Antibody variants against an archaeal YcfA family protein

The target is a YcfA family protein from Archaea, possibly a single domain of it. Its binding site spans strands, neighbouring loops and one side of a helix, and mixes hydrophobic patches with polar, often positively charged, side chains.

Target sequence: MSKKLPTVSGRQTVKALVKLGFTVRTGKGDHVVLQKDHRVFSVPLHKTLKKGTLRKILKIADVTVEDFNEML

Starting antibody Fv: VH: QVQLVQSGAEVKKPGASVKVSCKASGYTYSFLNINWVRQAPGQGLEWMGWILIKLGVPNYAQKVQGRVTMTADTSTSTAYMDLRSLRSDDTAVYYCARQGGDPLILGLDVWGQGTTVTVSS VL: DIVMTQTPLSLSVTPGQPASISCKSSQSLNLKEGETFLYWYLQKPGQPPQLLIYKASNRFSGVPDRFSGSGSGTDFTLKISRVEAEDVGIYYCMQNTNNPYTFGQGTKVEIK

In silico complex, binder last:
Amino acid sequence: MSKKLPTVSGRQTVKALVKLGFTVRTGKGDHVVLQKDHRVFSVPLHKTLKKGTLRKILKIADVTVEDFNEML
Amino acid sequence: QVQLVQSGAEVKKPGASVKVSCKASGYTYSFLNINWVRQAPGQGLEWMGWILIKLGVPNYAQKVQGRVTMTADTSTSTAYMDLRSLRSDDTAVYYCARQGGDPLILGLDVWGQGTTVTVSS
Amino acid sequence: DIVMTQTPLSLSVTPGQPASISCKSSQSLNLKEGETFLYWYLQKPGQPPQLLIYKASNRFSGVPDRFSGSGSGTDFTLKISRVEAEDVGIYYCMQNTNNPYTFGQGTKVEIK
């Protein structure tokens, strides 16, 4: 079980969170807004997400690193 | 004005596959999702999934998970829904519908004309 | 899954009289910023569905002002102030707060 934050793109992050039940809302051309229940946040569409950005996204999403890694 | 034009009616046998196309005309490429919704004869609307056009990322309803593939070809402005291992209860009209053309709305605001798929032995 | 329950399932209405359709969700559709992802559609005979009301209470472009939506949380209502012959069809509520998107069972509106 990996607890290490992975190196992922914005697209990979969106794809994994969609598998975890998040739905896509519209955003500006450089990001995608995701929502599940009260959890709303944006994912930048960078080739590589900064670790701090990914950590913040997963915290807002209430998604563990383990669960996220399994959806990659 | 945006229009979604779908491929024509299909008659299939159980176990076969069907691929329905949905072509946008009058289109700006900024669509968020194309959704697929089906309606069995005399029944209500059933959401099958969507595809996020910009990223090519699909999301499928659990009921059809494993049997469906949703794709998009941005060069032709066409979305596709491929349903495999057809059963008689897959007989329905299949609609594509746009979501996200207007960020203030986010509903299914433009619908294709529907594609009738009949599955019979 | 969020279950959407419509009542009644069928209405027979005298032309010019009002109609009211209820839609109840199994979970609140209110989100933190006050937006409500509840939509109403009309499917006229032989046609695809068409959007009438978005985000609970907003009329979509071209929809006559005799149609109005209201409600919040789990209880929503579509009203037609004076039913006309062209309003015949099946009305659906739909939510896209969460995946999967879900529809109510439909309410058939007929002229008597």

All structures and effects on binding described here are computer predictions, not measurements. The prefixes H: and L: mark the antibody's heavy and light chains, and residues without a prefix belong to the target. Numbering is sequential along each chain. The parent is the best design so far.

What does H:N33I do in CDR-H1, where H:Asn33 only grazes Val24? The variant is predicted to bind more tightly and becomes the parent. The isoleucine packs against Val24, and nearby H:Phe31 gains contact with Val24 and Thr26. A hydrophobic side chain probably suits this valine better than a polar amide does.

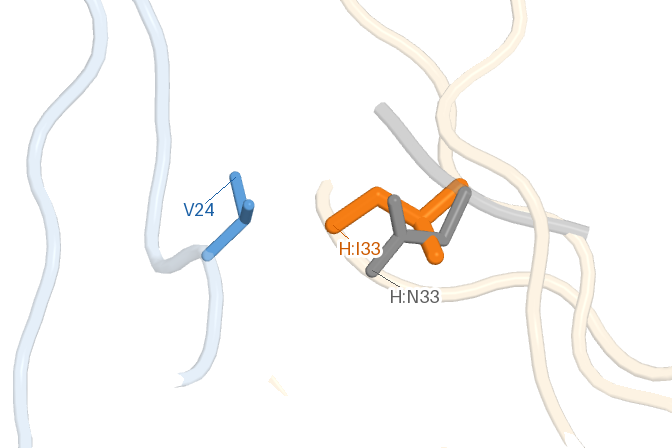
H:N33I beside Val24, with the old side chain in gray, the new one in orange and the target in blue. Only one of the repeated predictions is pictured each time, with dashes for its possible hydrogen bonds; the description keeps to bonds found in a majority of the models.

H:Phe31, in the same loop, rests on Val24, Thr26 and Gly27, so how does H:F31Y fare? Predicted binding is about the same, and the parent stays. The tyrosine lies against Gly27, Lys28, Gly29, Val32 and Leu45 and hydrogen bonds to the backbone of Gly29 and His31. Lost contacts, including those between L:Asn99 and Gly21, may offset these gains.

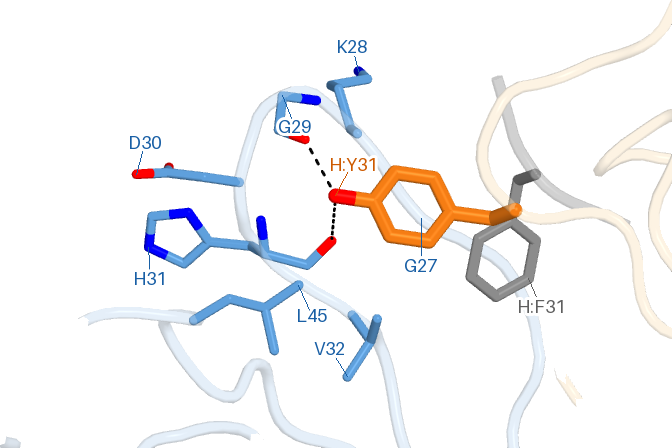
H:F31Y with the target stretch from Gly27 to Val32, and Leu45.

What happens with H:V57W, at a CDR-H2 valine that touches Arg11 and Lys15 on the helix? This variant is predicted to bind far more weakly. It cannot be placed reliably on the target, perhaps because tryptophan is too bulky to fit against the helix.

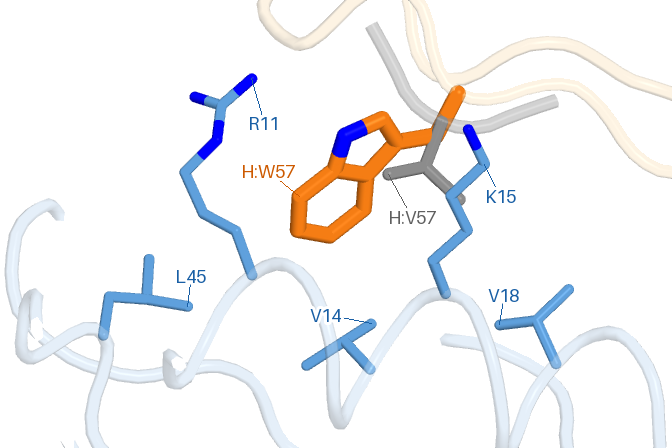
H:V57W near Arg11, Val14, Lys15 and Val18.

How about H:L55V in CDR-H2, where the leucine packs against Val14 and Leu45 and its backbone hydrogen bonds to Arg11? The prediction is weaker binding. Valine keeps the Arg11 bond and the Leu45 contact but loses Val14, which suggests that it is too short to span the hydrophobic patch.

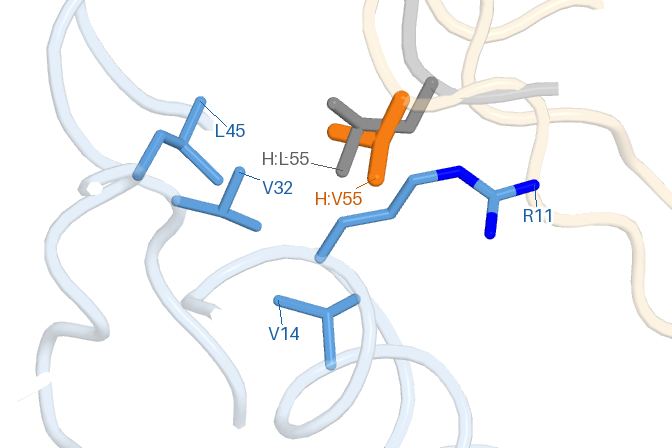
H:L55V among Arg11, Val14, Val32 and Leu45.

In CDR-L1, L:Leu31 lies against Asp37, so what follows from L:L31D? The antibody is predicted to bind more weakly. The aspartate only brushes Gln35 and Asp37. Lost packing and repulsion between the two carboxylates are plausible causes.

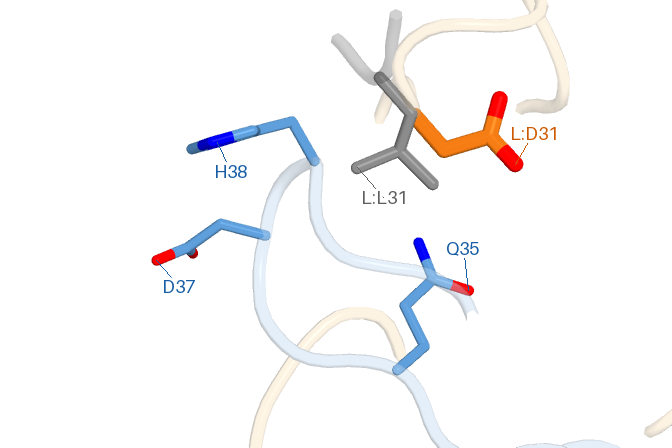
L:L31D with Gln35, Asp37 and His38.

What if H:L55Y replaces the leucine that meets Arg11, Val14 and Leu45? Binding is predicted to be far weaker. No dependable model of the complex emerges, so the new contacts are unknown. Taken with the valine result, this suggests a space that fits leucine but not a large ring.

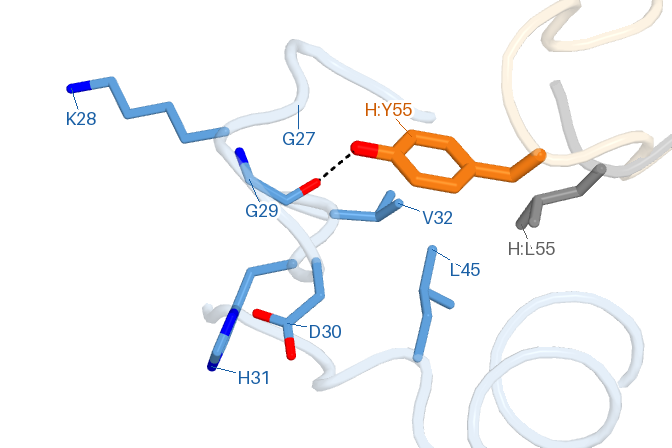
H:L55Y with Gly27 through Val32, and Leu45.

How does H:F31Y+H:G100S perform? In the parent, H:Phe31 touches Val24, Thr26 and Gly27, while H:Gly100 in CDR-H3 has no lasting target contact. The variant is predicted to bind more tightly, and both edits are carried forward. The tyrosine meets Gly27, Lys28, Val32 and Leu45 and bonds to the Gly29 backbone. H:Trp50 gains Thr23, and H:Val57 trades Arg11 for Val18. Since H:F31Y alone makes little difference, the serine appears to matter, by itself or with the tyrosine. It makes no steady target contact, so it may act through loop shape.

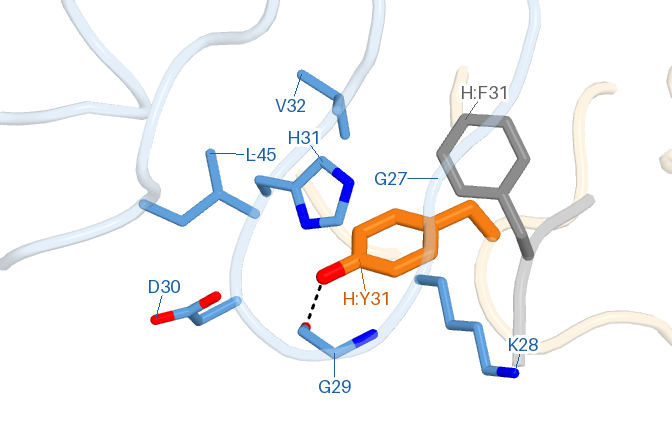
The H:F31Y edit of the pair, with Gly27 through Val32, and Leu45.

What comes of H:G56D, at a CDR-H2 glycine that just reaches Arg11? It is predicted to bind more weakly than the new parent. The aspartate's backbone hydrogen bonds to Arg11, but H:Trp50 loses Thr23 and H:Val57 loses Val18. Replacing a flexible glycine may shift the loop at the expense of its neighbours' packing.

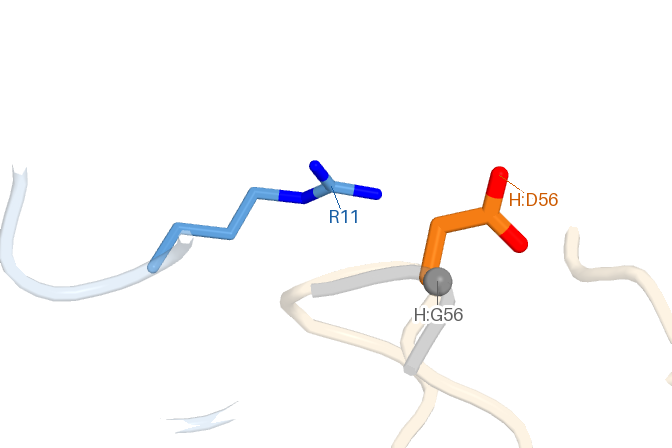
H:G56D next to Arg11.

Does H:P58N matter, given that this CDR-H2 proline only skims Val18? The variant is expected to bind more weakly. Asparagine touches Val18 just as lightly, so the contacts do not explain the result. Proline's rigidity may help support the loop.

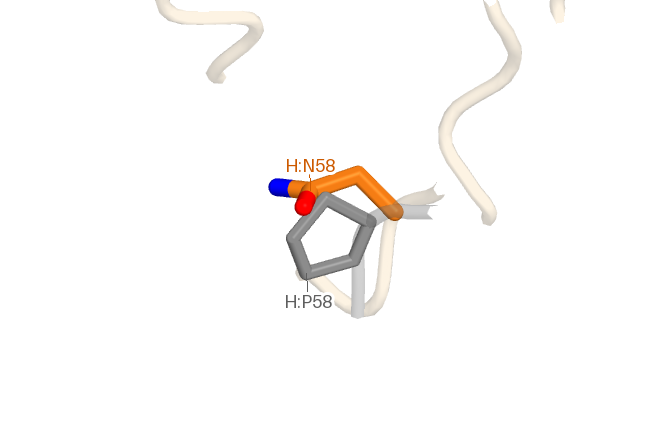
H:P58N, with no target residue near enough to be drawn.

What is the effect of H:L52M+H:V57W in CDR-H2, where H:Leu52 rests on Val24 and H:Val57 on Lys15 and Val18? The pair is predicted to bind far more weakly, and its placement on the target is uncertain. Tryptophan is the likelier cause, since it has the same effect alone in an earlier parent. The methionine cannot be judged separately.

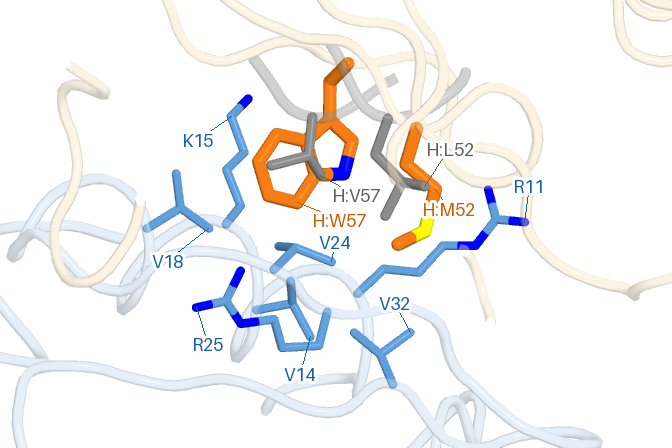
H:L52M+H:V57W with target residues including Lys15, Val18, Val24 and Val32.

H:Tyr31 touches Gly27, Lys28, Val32 and Leu45 and bonds to the Gly29 backbone, so what does H:Y31E do? This variant is predicted to bind more tightly and takes over as the parent. The glutamate packs only against Lys28, but H:Ile33 gains Thr26, H:Leu52 gains Val32, and H:Lys54 bonds to the Gly29 backbone. A negative charge probably suits the surroundings of Lys28, and removing the ring may let neighbouring residues settle closer.

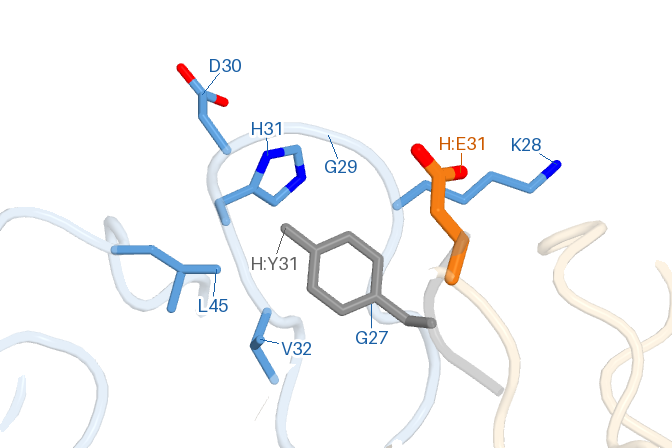
H:Y31E with Gly27, Lys28, Gly29 and nearby target residues.

How does L:L31N compare with the leucine that rests on Asp37? Predicted binding is weaker. The asparagine moves onto His38, L:Lys32 also engages His38, and L:Gln27 bonds to Asp37. However, H:Glu31 loses Lys28, H:Lys54 loses Leu45, and H:Gln99 loses its bond to the Arg25 backbone. Both polar replacements give up the packing on Asp37, which may help seat the antibody.

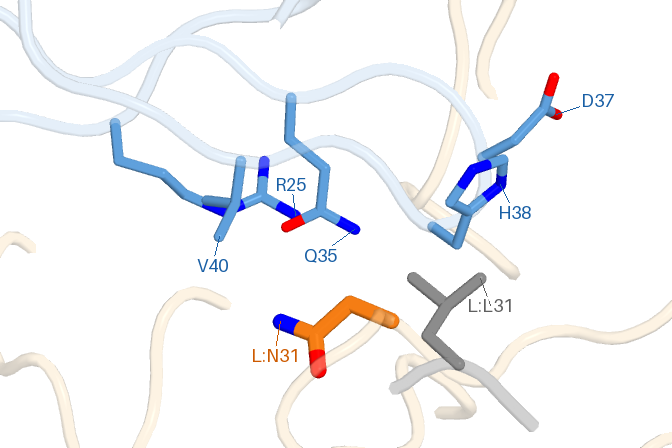
L:L31N near Arg25, Gln35, Asp37 and His38.

What about H:G101R in CDR-H3, where glycine makes only faint contact with Thr26 and Lys28? The variant is predicted to bind more weakly. The arginine brings its positive charge close to Lys28, so repulsion is a likely reason. The backbone of L:Thr97 also loses its bond to Arg25.

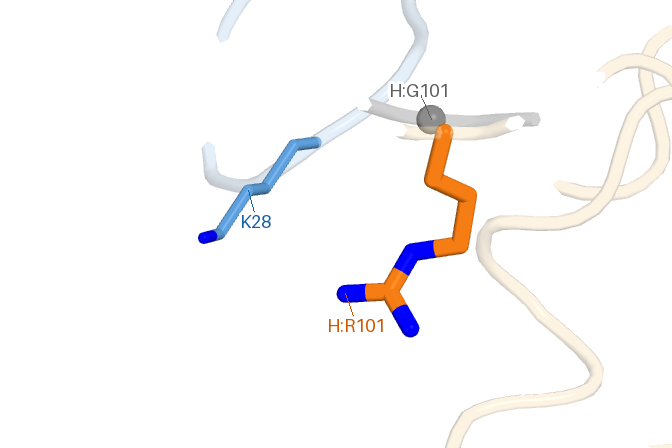
H:G101R beside Lys28.

Next door, H:Ser100 lightly touches Arg25, so what does H:S100E bring? Weaker binding is predicted. The glutamate finds no steady partner on the target, and H:Gln99 loses its bond to the Arg25 backbone. The longer, charged side chain may disturb CDR-H3 without gaining a salt bridge in return.

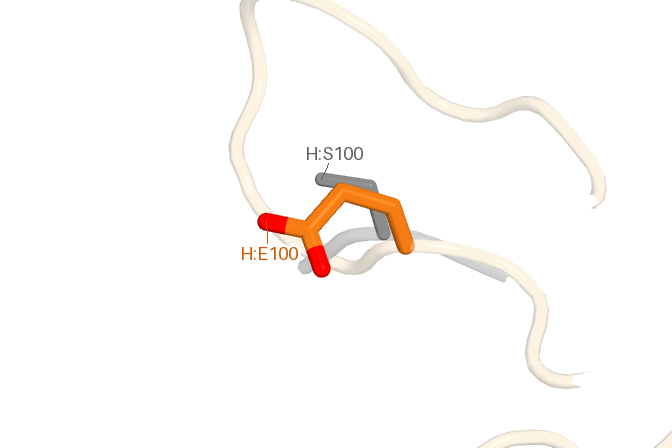
H:S100E, with no target residue within drawing range.

What changes with L:F37Q, at a CDR-L1 phenylalanine that lies against Arg25? The variant is predicted to bind more tightly, and the edit is kept. Glutamine hydrogen bonds to Arg25 and Gln35, L:Glu35 forms a salt bridge with Arg25, and L:Gln27 bonds to Asp37. This polar network seems to outweigh the costs: L:Lys55 sits near the like-charged Arg25, the backbones of L:Asn96 and L:Thr97 release Arg25, and H:Leu52 leaves Val24.

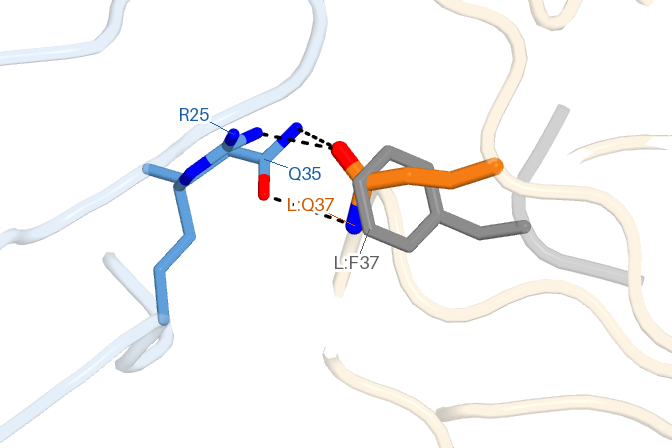
L:F37Q with Arg25 and Gln35.

Which design is best overall? It carries H:F31E+H:N33I+H:G100S+L:F37Q relative to the start. It is predicted to bind far more tightly than the starting antibody, and its interface is modelled with confidence.

Final sequence: VH: QVQLVQSGAEVKKPGASVKVSCKASGYTYSELIINWVRQAPGQGLEWMGWILIKLGVPNYAQKVQGRVTMTADTSTSTAYMDLRSLRSDDTAVYYCARQSGDPLILGLDVWGQGTTVTVSS VL: DIVMTQTPLSLSVTPGQPASISCKSSQSLNLKEGETQLYWYLQKPGQPPQLLIYKASNRFSGVPDRFSGSGSGTDFTLKISRVEAEDVGIYYCMQNTNNPYTFGQGTKVEIK

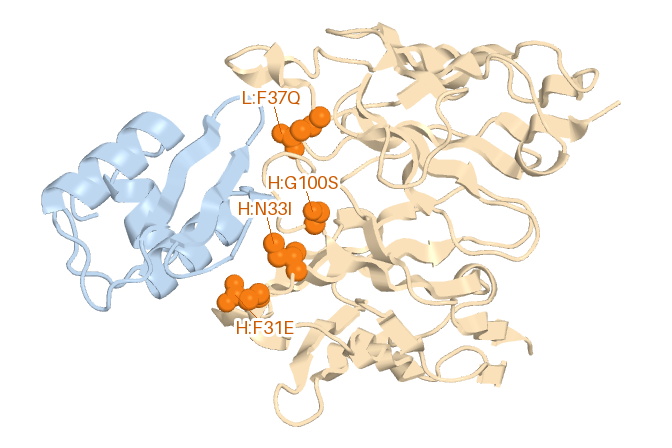
The whole final complex, with the target in pale blue, the antibody in pale orange and the side chains that differ from the start as orange spheres.

What, then, does this target want from a binder? The predictions favor a hydrophobic heavy-chain surface: H:Ile33 on Val24 and Thr26, H:Trp50 on Val18, Thr23 and Val24, H:Leu55 spanning Val14 and Leu45, and a compact H:Val57 against the helix. Around it they favor polar partners, with H:Glu31 by the Lys28 loop, L:Gln37 and L:Glu35 at Arg25, and light-chain hydrogen bonds to Thr23 and Asp37. They also favor a small serine at H:100 and keeping H:Gly56, H:Pro58 and L:Leu31. They argue against large aromatic rings at H:55 or H:57, a shorter side chain at H:55, glutamate at H:100, and like charges facing Lys28 or Asp37.